The target was the archaeal CRISPR-associated endoribonuclease Cas2.

Target sequence: MIKLYVVLAYDVQFNRTNIFKTFCRQYLTWVQNSVFEGELKPTQFTILKDTLEDMIIEGENVRIWAIEDKKMLQLTCIGDSTPEKSNFI

Starting nanobody (VHH), numbered sequentially rather than by an antibody scheme: EVQLQASGGGLVQPGGSLRLSCAASGIISRLLQMSWYRQAPGKQREVVATIDSGGNLYYQDSVEGRFTISRDMAKNTVYLQMNSLKPEDTAVYFCNAEILRRKTVPYWGQGTQVTVSS

All complexes were computer models, and the binding outcomes drawn from them are predictions, not measurements.

The first variant, Thr50Tyr + Arg102Phe, replaced a CDR2 threonine that hydrogen-bonded to target Asn15 and a CDR3 arginine that grazed target Asp54. It scored far below the parent (the best design so far, here the starting nanobody). No reliable complex was obtained. Tyrosine may have been too bulky beside Asn15, although removing a positive charge near Asp54 could also have contributed.

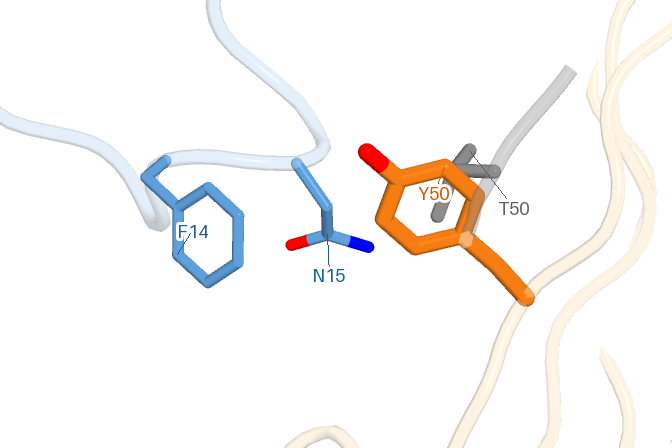
Thr50Tyr beside target Phe14 and Asn15, with the old side chain in gray, the new one in orange and target residues in blue. In every panel, a dashed line is a polar contact in that particular model; the text counts only contacts that most of the models share.

Leu32Met + Leu100Ile altered two leucines, one in CDR1 against target Ile19 and one in CDR3 against target Asp54. Predicted binding was much weaker, and the nanobody could not be placed with confidence. Both mutations preserved hydrophobicity, which suggested that side-chain shape mattered at one or both sites.

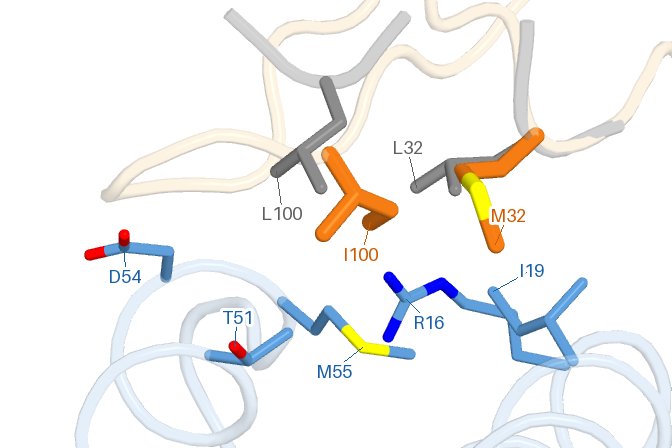
Leu32Met + Leu100Ile overlaid on the parent's pose, near target Ile19, Asp54 and Met55.

Leu100Ser + Arg102His changed two CDR3 residues at target Asp54, where the leucine packed and the arginine made only marginal contact. The pair was predicted to be highly damaging and left the binding mode uncertain. Serine offers little packing surface and histidine is mostly uncharged, so the loop may have lost both nonpolar contact and attraction to the aspartate.

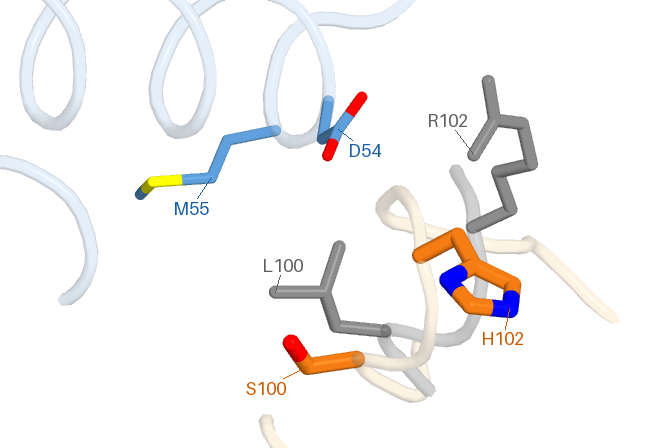
Leu100Ser + Arg102His with target Asp54 and Met55.

In Ser35Ala + Asn56His, the original CDR1 serine lay just within reach of target Asn15, and the CDR2 asparagine rested against target Asn18. This variant fell far below the parent, with no dependable pose. Loss of the serine hydroxyl or a poor fit of the histidine ring could have been responsible.

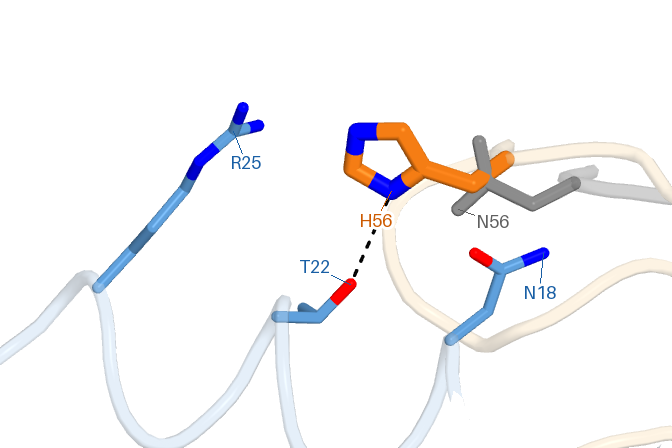
Asn56His near target Asn18, Thr22 and Arg25.

Leu100Trp + Pro106Gln exchanged the leucine lying against target Asp54 and a CDR3 proline with no persistent target contact. Predicted binding was stronger, and the variant became the parent. Trp100 covered target Met55 as well as Asp54, while Gln106 brushed target Ile57. Binder Lys103 now met Asp54, and framework residues Tyr37 and Val47 engaged target Gln13 through a hydrogen bond and packing, respectively. Packing was lost between binder Gln33, Asp52 and Asn56 and target Arg16, Ile19 and Asn18, respectively. The broad indole ring plausibly covered the target helix better, though removing the proline may also have let the loop resettle.

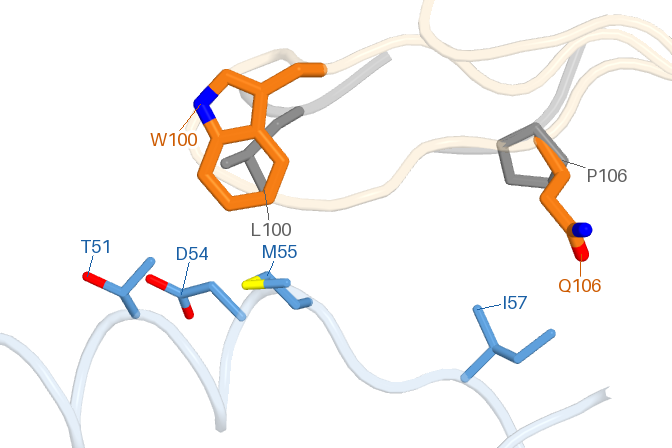
Leu100Trp + Pro106Gln with target Thr51, Asp54, Met55 and Ile57.

Ser35Tyr + Thr50Tyr put aromatic rings in place of two small residues that both hydrogen-bonded to target Asn15 in the new parent. The result scored far below that parent and yielded no credible complex. As in the earlier variant carrying Tyr50, crowding around Asn15 was a likely cause.

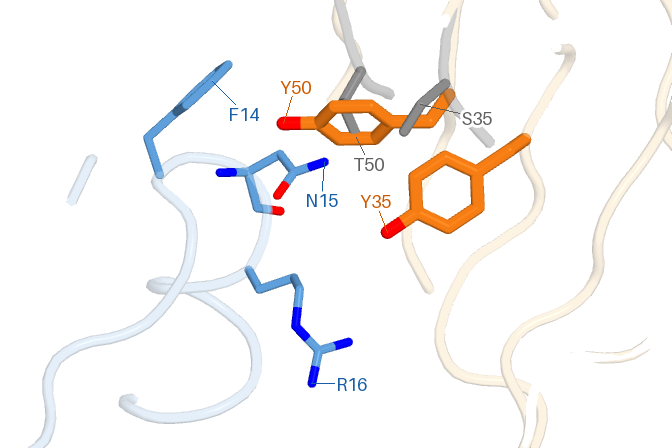
Ser35Tyr + Thr50Tyr around target Phe14, Asn15 and Arg16.

Gln33Asp + Tyr59Trp involved a CDR1 glutamine that hydrogen-bonded to the backbone of target Asn15 and leaned on target Ile19, and a CDR2 tyrosine that skimmed target Phe14. Predicted binding was far weaker, and no pose could be trusted. A short, charged aspartate would be costly to bury against isoleucine, but an effect of the larger ring at 59 could not be excluded.

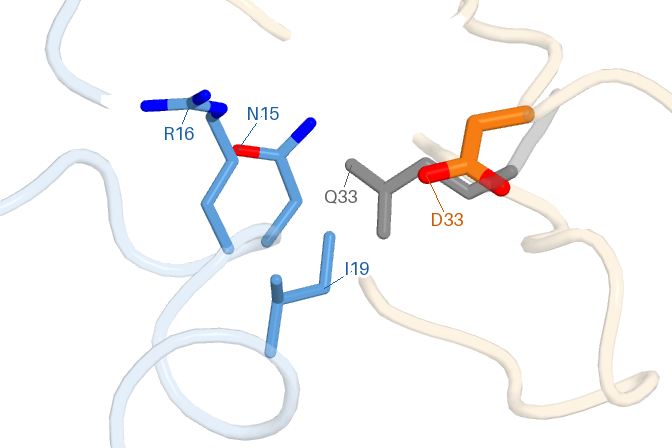
Gln33Asp with target Asn15, Arg16 and Ile19.

Ser35Asn + Asn56Tyr replaced the serine bonded to target Asn15 and an asparagine that now only grazed target Asn18. The combination was predicted to be tolerated, scoring about level with the parent, and was not carried forward. Asn35 kept the hydrogen bond and Tyr56 packed against Asn18, while binder Val47 lost contact with target Gln13. A compact amide could apparently stand in for the hydroxyl, and the added packing brought no net gain.

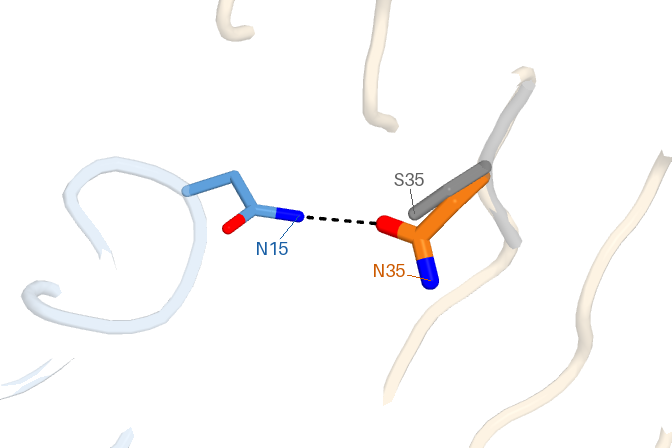
Ser35Asn beside target Asn15.

Thr50Gln + Trp100Leu lengthened the residue that bonded to and packed on target Asn15, and restored leucine in place of the tryptophan over target Asp54 and Met55. It scored below the parent. Gln50 bonded to the Asn15 backbone, and Leu100 still reached both helix residues. Binder Tyr37 switched its hydrogen bond from target Gln13 to Asn15, Val47 lost its packing on both, and binder Asp52 and Asn56 bonded to target Thr22. These new bonds apparently did not offset the disturbed framework contacts or the smaller side chain at 100.

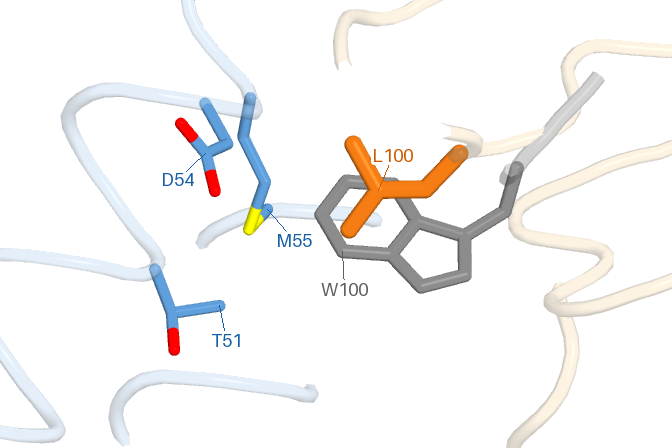
Trp100Leu with target Thr51, Asp54 and Met55.

Tyr58Arg + Lys103Ser removed a CDR2 ring that lay on target Phe14 and Asn15 and a CDR3 lysine that lay against target Asp54. Both together were predicted to be severely damaging, and the complex was poorly defined. Arginine would sacrifice aromatic packing and bring positive charge toward target Arg16, while serine would lack the reach and charge suited to Asp54.

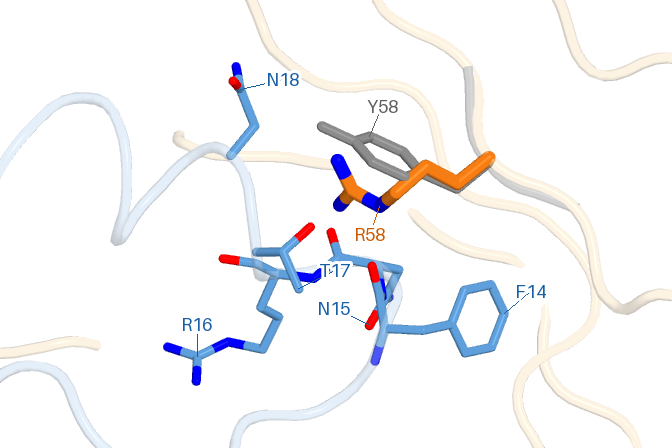
Tyr58Arg overlaid on the parent's pose, beside target Phe14 through Asn18.

Gln33Glu + Glu98Tyr changed the glutamine contacting target Asn15 and Ile19 and the CDR3 glutamate that formed a salt bridge with target Arg16. Predicted binding was much weaker, with no convincing placement of the nanobody. Tyrosine could not preserve the salt bridge, and a carboxylate at 33 evidently did not compensate, perhaps because it sat against the nonpolar Ile19.

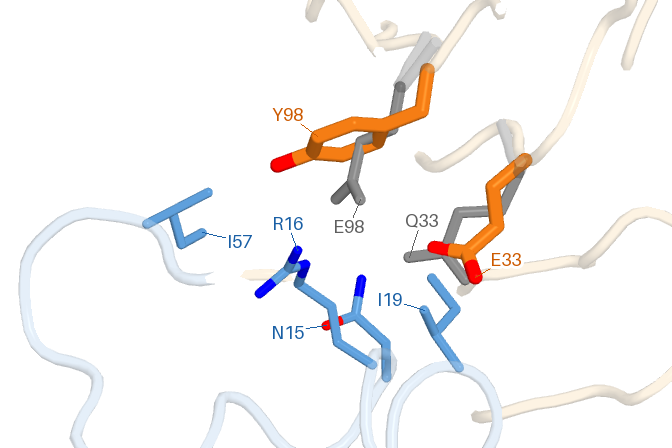
Gln33Glu + Glu98Tyr overlaid on the parent's pose, with target Asn15, Arg16, Ile19 and Ile57.

Leu32Tyr + Gln33Arg enlarged adjacent CDR1 residues that both touched target Ile19, the glutamine also bonding to the target Asn15 backbone. The variant scored far below the parent and had no reliable pose. The larger side chains may have crowded Ile19, and the new arginine may have been repelled by target Arg16.

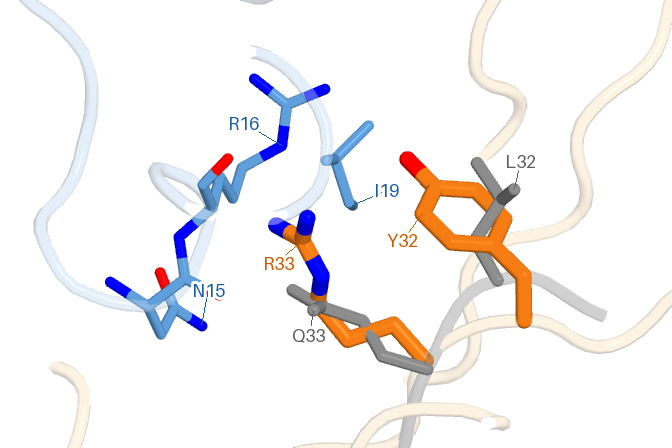
Leu32Tyr + Gln33Arg overlaid on the parent's pose, with target Asn15, Arg16 and Ile19.

Thr50Gly + Lys103Arg deleted the side chain that bonded to and packed on target Asn15 and exchanged the basic residue at target Asp54. The pair was predicted to be advantageous and was adopted as the parent. Gly50 made no lasting contact, but binder Gln33 gained packing and a further hydrogen bond with Asn15, and binder Gln60 reached target Phe14. Arg103 remained against Asp54. Glycine may have given the target loop room to settle, consistent with the poorer variants carrying tyrosine or glutamine there, although arginine could equally have supplied the gain.

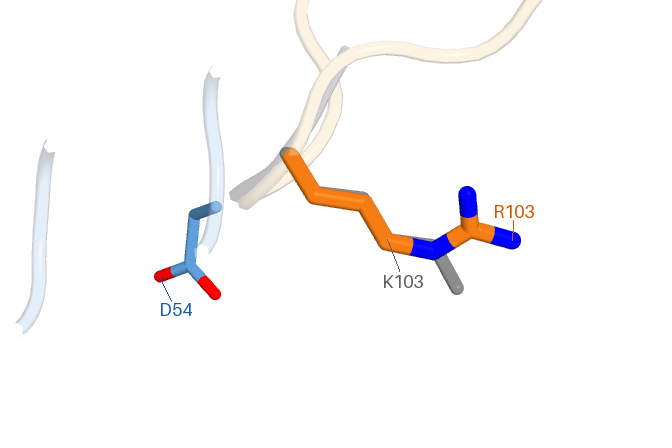
Lys103Arg beside target Asp54.

Tyr58Arg + Tyr59Phe altered neighboring CDR2 tyrosines. The first packed on target Phe14 and Asn15 and by now hydrogen-bonded to target Asn18, whereas the second made only slight contact with Phe14. Predicted binding was far weaker, and the docking was uncertain. Because Tyr59Phe removed only a hydroxyl, and Arg58 had appeared in another poor variant, loss of the ring at 58 was the likelier cause.

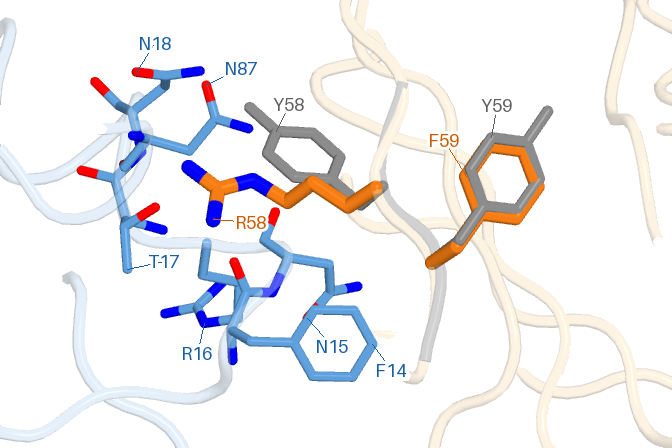
Tyr58Arg + Tyr59Phe overlaid on the parent's pose, with target Phe14 through Asn18 and Asn87.

Gln33Leu + Gln106Leu replaced one glutamine that hydrogen-bonded to the side chain and backbone of target Asn15 and another that packed on target Ile57. This variant scored above the parent and succeeded it. Leu33 packed on Asn15 and target Ile19, while Leu106 only skimmed Ile57. Binder Leu32 regained Ile19, Trp100 extended to target Thr51, and Thr104 bonded to target Arg16, though Gln60 left target Phe14. Nonpolar packing at 33 may have outweighed the lost hydrogen bonds, which would fit the poor showing of charged residues there, but the two mutations were not tested separately.

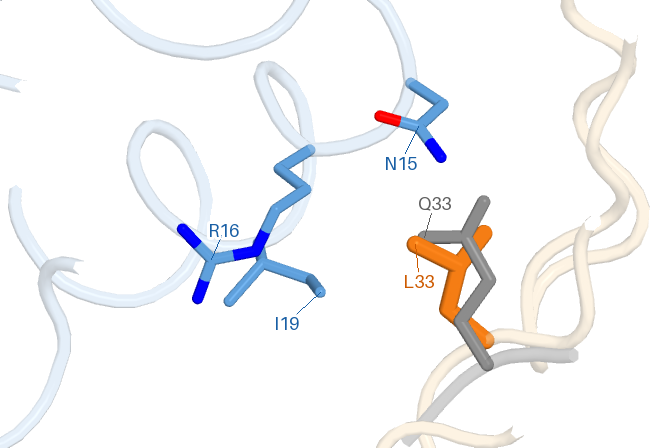
Gln33Leu with target Asn15, Arg16 and Ile19.

Trp100Met + Leu106Gln replaced the tryptophan spanning target Thr51, Asp54 and Met55 and reverted the leucine at the edge of target Ile57. Predicted binding was weaker. Met100 retained only Met55, and Gln106 stayed marginal. Binder Asn56 gained packing on target Asn18, but Leu32 lost target Ile19 and Thr104 lost its bond to target Arg16. The narrower coverage of the helix by methionine was the most plausible explanation.

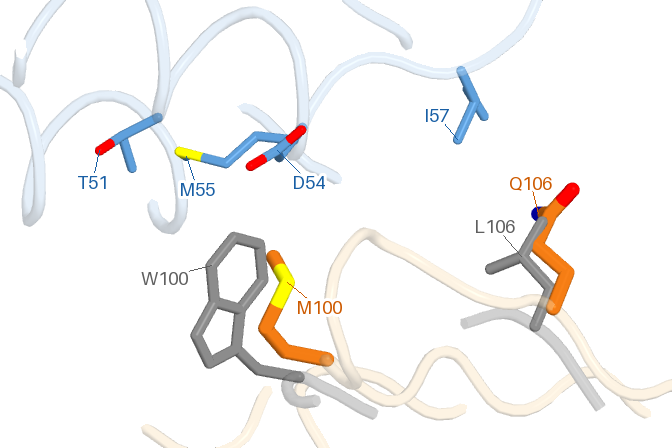
Trp100Met + Leu106Gln with target Thr51, Asp54, Met55 and Ile57.

Tyr58Pro + Tyr59Arg exchanged the tyrosine engaging target Phe14, Asn15 and Asn18 and its neighbor on the fringe of Phe14. It scored below the parent. Pro58 kept only the Phe14 contact, and Arg59 remained peripheral. Binder Asp52 took over hydrogen bonding to Asn18, while Tyr37 and Gln60 gained packing on target Gln13 and Phe14, respectively. These adjustments apparently fell short of replacing a residue that both packed and hydrogen-bonded.

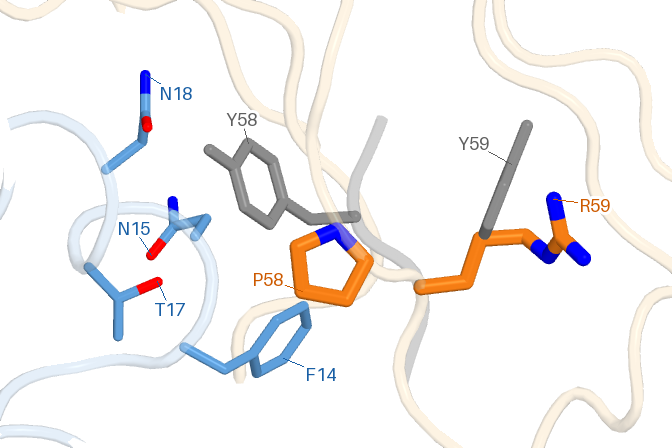
Tyr58Pro + Tyr59Arg with target Phe14, Asn15, Thr17 and Asn18.

Leu33Tyr + Tyr59Leu changed the leucine packed on target Asn15 and Ile19 and the tyrosine that grazed target Phe14. The mutations were predicted to be strongly damaging, and no trustworthy complex emerged. Tyrosine was probably too large for the space at 33, though the change at 59 could have disturbed the nanobody itself.

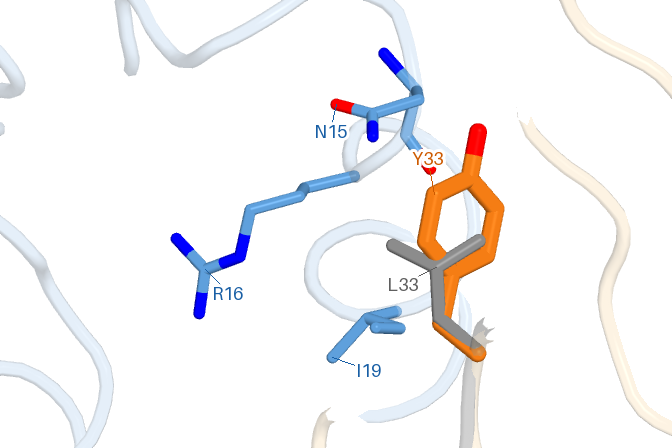
Leu33Tyr overlaid on the parent's pose, with target Asn15, Arg16 and Ile19.

The best design was the Gln33Leu + Gln106Leu variant, which differed from the starting nanobody by Gln33Leu + Thr50Gly + Leu100Trp + Lys103Arg + Pro106Leu. Its predicted binding was far stronger than that of the start, and its interface was modeled with confidence.

Final sequence: EVQLQASGGGLVQPGGSLRLSCAASGIISRLLLMSWYRQAPGKQREVVAGIDSGGNLYYQDSVEGRFTISRDMAKNTVYLQMNSLKPEDTAVYFCNAEIWRRRTVLYWGQGTQVTVSS

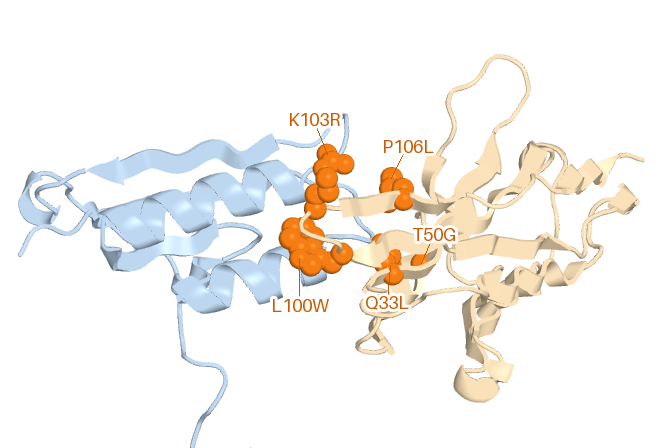
The final complex, with the target in pale blue, the binder in pale orange and side chains that differ from the start as orange spheres.

The predictions favored a binder that engaged two patches of Cas2, although paired mutations left individual contributions inferred. At the first, target Gln13 through Ile19, the preferred design placed leucines at 32 and 33 against Ile19, a compact polar residue at 35 to bond with Asn15, and glycine at 50. Binder Tyr58 packed on Phe14 and Asn15 and bonded to Asn18, framework Tyr37 and Val47 held Gln13, and acidic Glu98 paired with Arg16. At the second, target Thr51, Asp54, Met55 and Ile57, the models favored a broad aromatic at 100 and a long basic side chain at 103, with Thr104 bonding to the target backbone and to Arg16.

The predictions argued against charged or aromatic residues at 33, bulky ones at 35 or 50, smaller side chains at 100, and loss of Tyr58 or Glu98. Variants that changed Leu32 or Tyr59 also scored poorly, but always alongside another plausible cause.